Target, an EthD domain-containing protein: MENGHQAKQPMLCLTICAYRKGGMDEEAYRSYMTKVHAPLVQGLMVKHGIDKFSMTHNPLSTRSLMGRIFDPQFSNMADYDCIVQVQFRNIEQFVALKEDPLYKQAVFADHNKFADTNRSKMTIGWVQDFLRDGALV

Starting nanobody (VHH): EVQLVESGGRLVRTGGSLRLSCAASGSTSSLDQIGWFRQAPGKEREVVALILLRVNATWHADFVKGRFTISRDNAKNTVYLQMNSLKPEDTAVYYCAAFSVRDKTYYWGQGTQVTVSS

Residues are numbered sequentially along each chain, without an antibody numbering scheme. All structures here are computed, and every verdict on binding comes from a predicted score for the interface, with nothing measured.

The site lies on target helices. From the binder's CDR1, Asp32 hydrogen-bonds to target Gln42, and Gln33 to the backbone of target Pro39 and Leu40. In CDR2, Leu52, Val55 and Trp59 cover a nonpolar patch of target Val36, Pro39, Leu40 and Ala106. In CDR3, Phe99, Lys104 and Tyr106 lie along target Gly43, Leu44, Val46 and Lys47. The framework also takes part: binder Phe37, Arg45 and Val47 meet target Leu102 and Gln105, and binder Asp62 pairs with target Lys113.

Each candidate is made from the reference, the best design so far, and compared with it. The starting nanobody is the first reference.

## Candidate 1: p.Tyr106Asp

With p.Tyr106Asp in CDR3, computed binding goes down. The tyrosine rests against target Leu44 and Lys47, whereas the aspartate variant cannot be placed on the target with confidence. Losing the ring may remove support that this version of the loop needs, but there are no new contacts to check that against. The reference is unchanged.

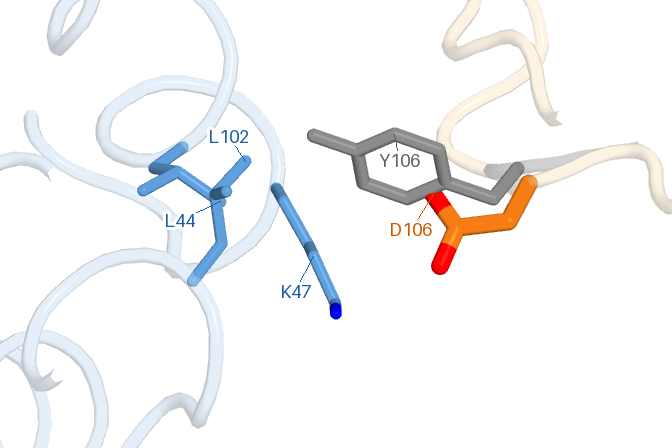
Binder p.Tyr106Asp, with the old side chain in gray, the new one in orange, and target Leu44, Lys47 and Leu102 in blue. Dashes in these pictures mark polar contacts in a single prediction; the text counts only contacts that most of the models share.

## Candidate 2: p.Val101Leu

The CDR3 mutation p.Val101Leu leaves predicted affinity about level. Valine only grazes target Val46, and leucine, one carbon larger, reaches far enough to pack against it. The added nonpolar contact brings no clear benefit, so binder Val101 stays.

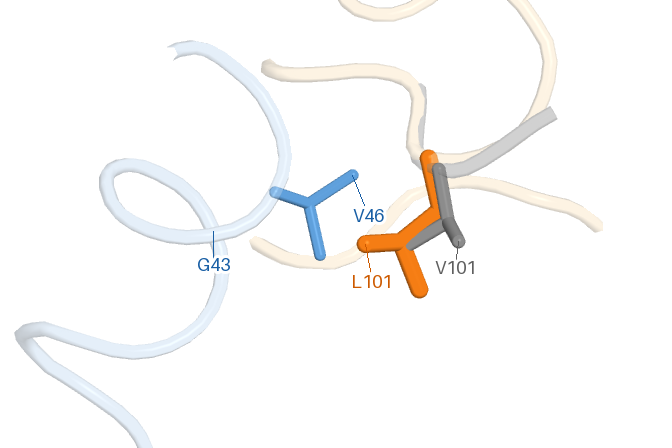
Binder p.Val101Leu beside target Gly43 and Val46.

## Candidate 3: p.Ser100Asp

The candidate carrying p.Ser100Asp, also in CDR3, comes out ahead in the prediction. Neither serine nor aspartate holds a steady contact with the target, although binder Val55 in CDR2 now reaches target Lys35. Direct contacts at the mutated position do not explain the gain. The carboxylate may influence the loop's shape, or suit a site bearing several lysines through longer-range attraction. This candidate becomes the reference.

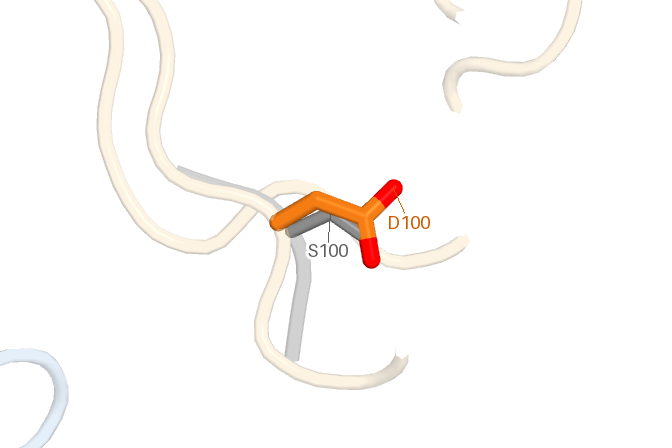
Binder p.Ser100Asp, with no target residue near enough to be drawn.

## Candidate 4: p.Asp32Leu

Predicted affinity decreases with p.Asp32Leu in CDR1. Aspartate both touches target Gln42 and hydrogen-bonds to it, while leucine keeps only the touch. Elsewhere, binder Phe99 gains contact with target Val46, and binder Arg45 loses its backbone hydrogen bond to target Gln105. A nonpolar side chain is plausibly a poorer neighbor for the glutamine amide, though the cost cannot be assigned to one bond. Binder Asp32 is retained.

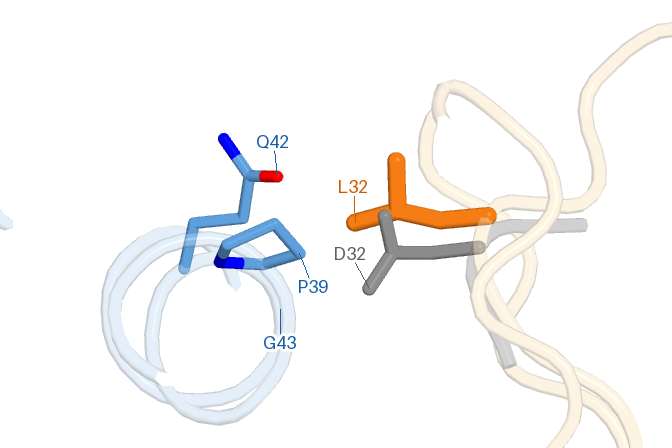
Binder p.Asp32Leu with target Pro39, Gln42 and Gly43.

## Candidate 5: p.Phe99Tyr

On introducing p.Phe99Tyr in CDR3, the modelled interface deteriorates sharply. Phenylalanine lies against target Gly43 and Lys47, and the tyrosine variant has no reliable pose. Glycine lets a ring approach the helix closely, so there may be neither room nor a polar partner for an added hydroxyl. The mutation is dropped.

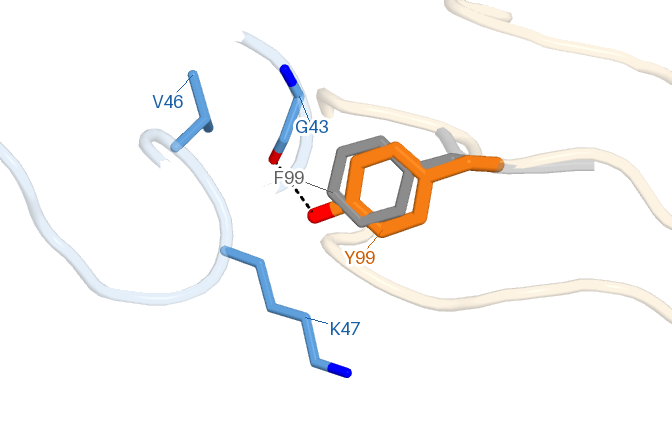
Binder p.Phe99Tyr near target Gly43, Val46 and Lys47.

## Candidate 6: p.Gln33Phe

In CDR1, p.Gln33Phe is roughly tied with the reference by the score. Glutamine's hydrogen bonds to the backbone of target Pro39 and Leu40 give way to ring packing against target Leu102. Binder Tyr106 shifts from target Leu102 to Lys47, binder Asp32 trades its bond to target Gln42 for contact with Gly43, and binder Trp59 loses its bond to target Asp110. New packing appears to offset the lost polar contacts, and the reference stands.

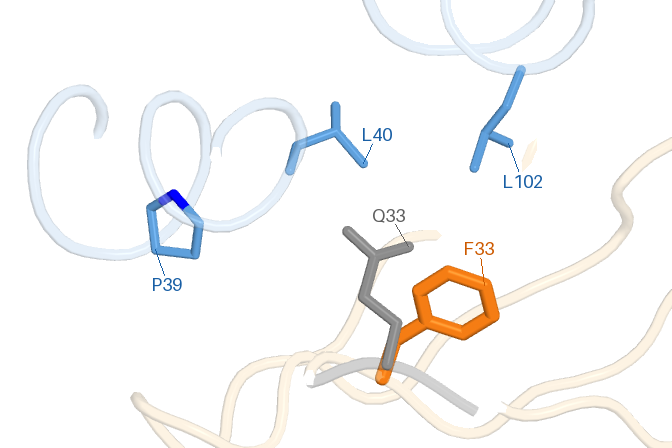
Binder p.Gln33Phe with target Pro39, Leu40 and Leu102.

## Candidate 7: p.Tyr106Asp

Made on the reference containing Asp100, p.Tyr106Asp increases predicted affinity. Here the tyrosine leans on target Leu102, and the aspartate replacing it forms a salt bridge with target Lys47. Pairing opposite charges is the likely source of the gain.

This sequence differs from candidate 1 only at binder position 100, so the mutation's effect depends on that residue, perhaps through the way CDR3 sits. The new reference carries p.Ser100Asp/p.Tyr106Asp.

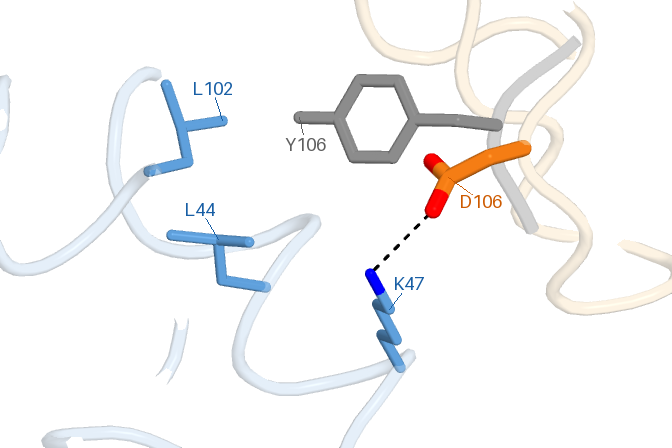
Binder p.Tyr106Asp alongside target Leu44, Lys47 and Leu102.

## Candidate 8: p.Val101Leu

When p.Val101Leu is added to the two aspartates, computed binding goes down steeply. Valine already packs against target Val46 in this reference, and leucine lands on target Gly43 and Leu44 instead. Binder Phe99 loses target Gly43, while binder Asp32 and Gln33 lose their bonds to target Gln42 and Pro39, respectively. New contacts from binder His60 to target Lys113 and binder Lys104 to target Lys47 do not compensate.

The bulk tolerated in candidate 2 now seems to displace the binder, possibly because the loop sits closer. Valine is kept.

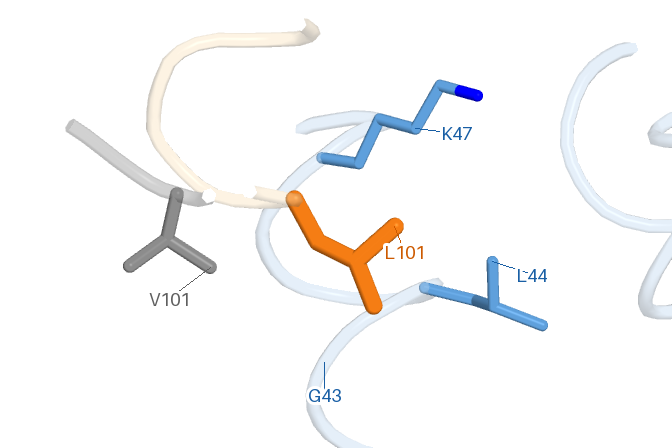
Binder p.Val101Leu with target Gly43, Leu44 and Lys47, the old binder superimposed on the new pose.

## Candidate 9: p.Lys104Ile

The CDR3 mutation p.Lys104Ile is far inferior by the score. Lysine contacts target Val46, whereas isoleucine contacts target Lys47, with no other changes in contact. So small a shift does not readily explain so large a drop. A long, flexible side chain with a charged tip may fit this loop better than a branched nonpolar one. Binder Lys104 remains.

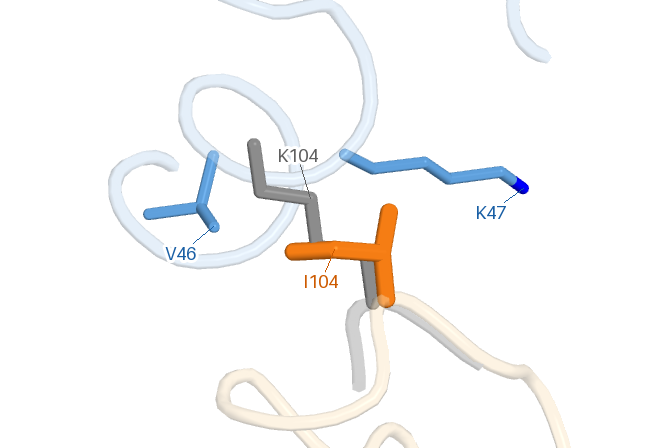
Binder p.Lys104Ile next to target Val46 and Lys47.

## Candidate 10: p.Phe99Asp

With p.Phe99Asp, the candidate comes out far behind in the prediction. The phenyl ring spans target Gly43, Val46 and Lys47, and without it no trustworthy pose emerges. Aspartate could in principle pair with the lysine, but it cannot supply a broad nonpolar face. Together with candidate 5, this suggests a need for a ring without polar groups. The reference keeps phenylalanine.

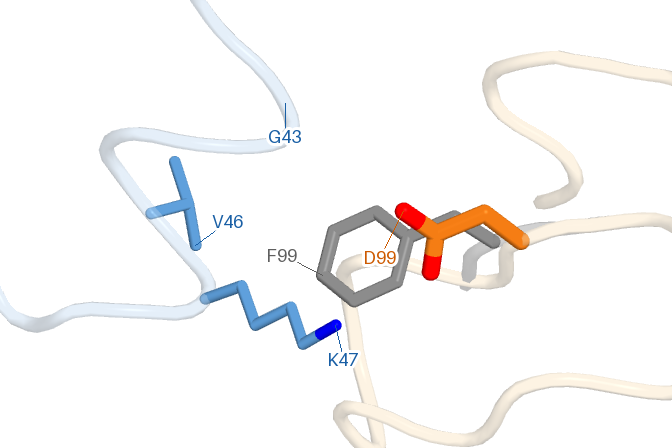
Binder p.Phe99Asp with target Gly43, Val46 and Lys47.

## Candidate 11: p.Arg54Leu

Computed binding holds about steady with p.Arg54Leu in CDR2. Both side chains merely brush target Gln42, consistent with a peripheral position. Binder Asp32 loses its hydrogen bond to that glutamine at no evident cost, which suggests, as in candidate 6, that this bond alone is not decisive. The mutation is not carried forward.

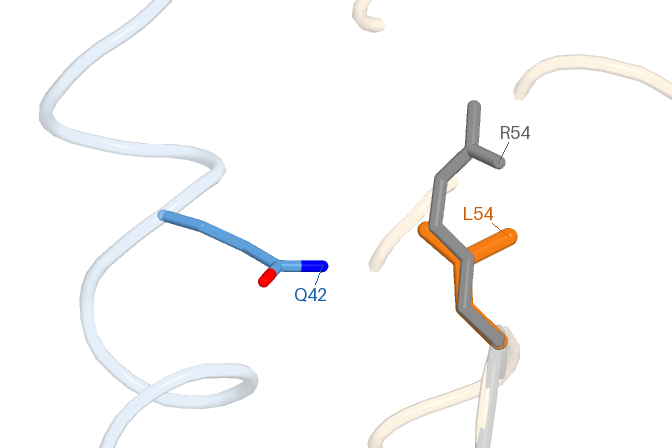
Binder p.Arg54Leu near target Gln42.

## Candidate 12: p.Leu52Tyr

The CDR2 mutation p.Leu52Tyr brings a large decrease in predicted affinity. Leucine nestles among target Val36, Pro39 and Leu40, while the tyrosine variant's placement is too uncertain to assign contacts. This nonpolar patch probably suits a compact aliphatic side chain better than a long, rigid ring ending in a hydroxyl. Binder Leu52 stays.

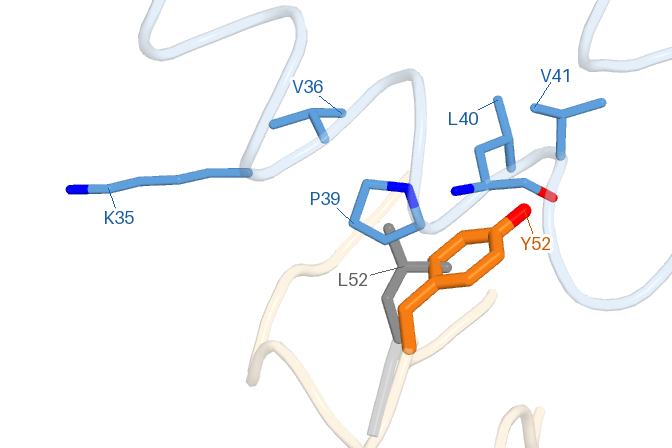
Binder p.Leu52Tyr, superimposed on the earlier design's pose, with target Lys35, Val36, Pro39, Leu40 and Val41.

## Candidate 13: p.Ala57Thr

On introducing p.Ala57Thr in CDR2, the modelled interface improves. Alanine scarcely reaches target Lys35, but threonine hydrogen-bonds to that residue's backbone. A small hydroxyl-bearing side chain can satisfy a backbone carbonyl with little added bulk, and since the other contacts hold, this bond is the likely cause. The reference now carries p.Ala57Thr/p.Ser100Asp/p.Tyr106Asp.

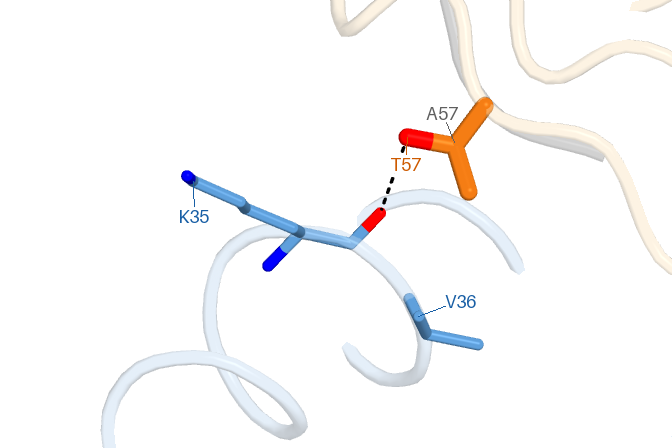
Binder p.Ala57Thr beside target Lys35 and Val36.

## Candidate 14: p.Gln33Tyr

In CDR1, p.Gln33Tyr sends computed binding far down. Glutamine bonds to the backbone of target Pro39 and Leu40. Tyrosine instead bonds to the backbone of target Leu40, Gly43 and Leu44, and presses against the latter two. Binder Val101 gains target Gly43 and Lys47, and binder Lys104 also reaches that lysine. However, binder Phe99 loses target Gly43, binder Leu52 loses target Val36, and binder Asp32 loses its bond to target Gln42.

Phenylalanine is tolerated here in an earlier reference, so ring size alone is an incomplete explanation. The hydroxyl may draw the ring into space that binder Phe99 uses, though the different background could also matter. Glutamine is retained.

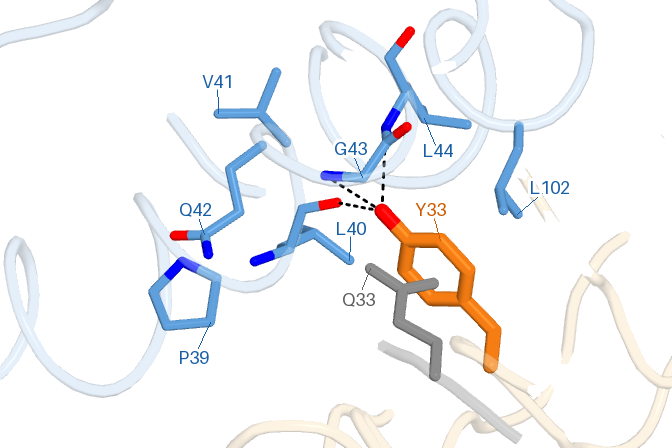
Binder p.Gln33Tyr with target Pro39 through Leu44 and Leu102.

## Candidate 15: p.Thr57Pro

The candidate with p.Thr57Pro falls far behind in the prediction. Threonine's bond to the backbone of target Lys35 disappears, leaving proline in only glancing contact with target Lys35 and Val36. Binder Asp32 also loses its bond to target Gln42. Proline cannot donate a hydrogen bond, and its constrained backbone may distort CDR2 as well. The reference keeps threonine.

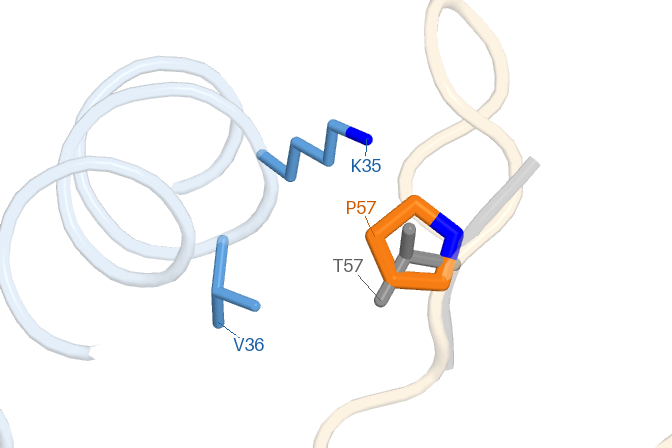
Binder p.Thr57Pro near target Lys35 and Val36.

## Candidate 16: p.Leu50Phe

With p.Leu50Phe in CDR2, the modelled interface deteriorates greatly. Leucine lightly touches target Leu40 and Leu102, while phenylalanine packs against both and target Ala106. Binder Arg54 gains a hydrogen bond to target Gln42, and binder Trp59 gains contact with target Gln105. However, binder Gln33 loses its bonds to the backbone of target Pro39 and Leu40, and binder Asp32 its bond to target Gln42. The ring may act as a wedge, adding contact of its own while displacing CDR1. It is not kept.

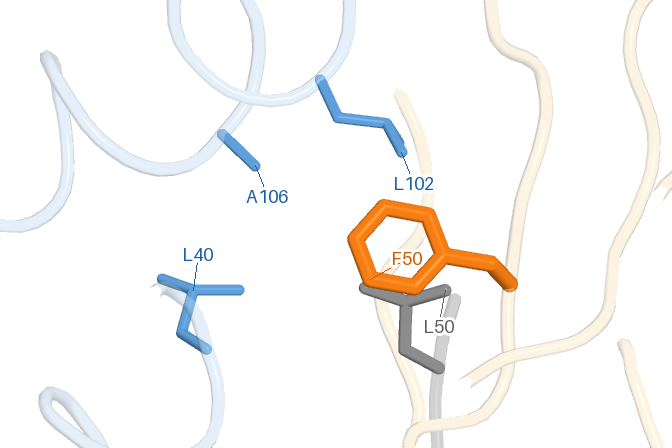
Binder p.Leu50Phe with target Leu40, Leu102 and Ala106.

## The resulting design

The best of the series is candidate 13, p.Ala57Thr/p.Ser100Asp/p.Tyr106Asp. It is far superior to the start by the score, and its interface is predicted with confidence.

Final sequence: EVQLVESGGRLVRTGGSLRLSCAASGSTSSLDQIGWFRQAPGKEREVVALILLRVNTTWHADFVKGRFTISRDNAKNTVYLQMNSLKPEDTAVYYCAAFDVRDKTDYWGQGTQVTVSS

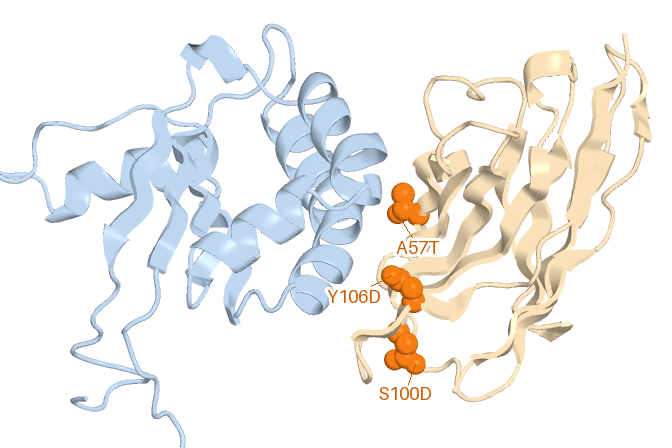
The whole final complex, with the target in pale blue, the binder in pale orange, and side chains that differ from the start as orange spheres.

## What this target wants

The predictions favor closely fitted nonpolar side chains at the center: binder Leu52 against target Val36, Pro39 and Leu40, and binder Phe99 across target Gly43, Val46 and Lys47. Binder Val101 and Lys104 are preferred beside target Val46. Binder Trp59 and the framework contacts with target Leu102, Gln105 and Lys113 complete the surface, though no candidate tests them directly.

Around that center, the predictions favor well-placed polar groups: a small hydrogen-bond donor at binder position 57 for the backbone of target Lys35, and an acid at binder position 106 for target Lys47. That acid helps only alongside binder Asp100, which itself has no steady target contact. Binder Asp32 is preferred to leucine beside target Gln42, and neither aromatic replacement improves on binder Gln33.

The changes to avoid, by the same predictions, are polar groups at binder position 99, aromatic rings at 50 and 52, tyrosine at 33, proline at 57, isoleucine at 104, and leucine at 101 once both CDR3 aspartates are present. On this site, a larger side chain that gains contacts while dislodging its neighbors tends to lower predicted affinity.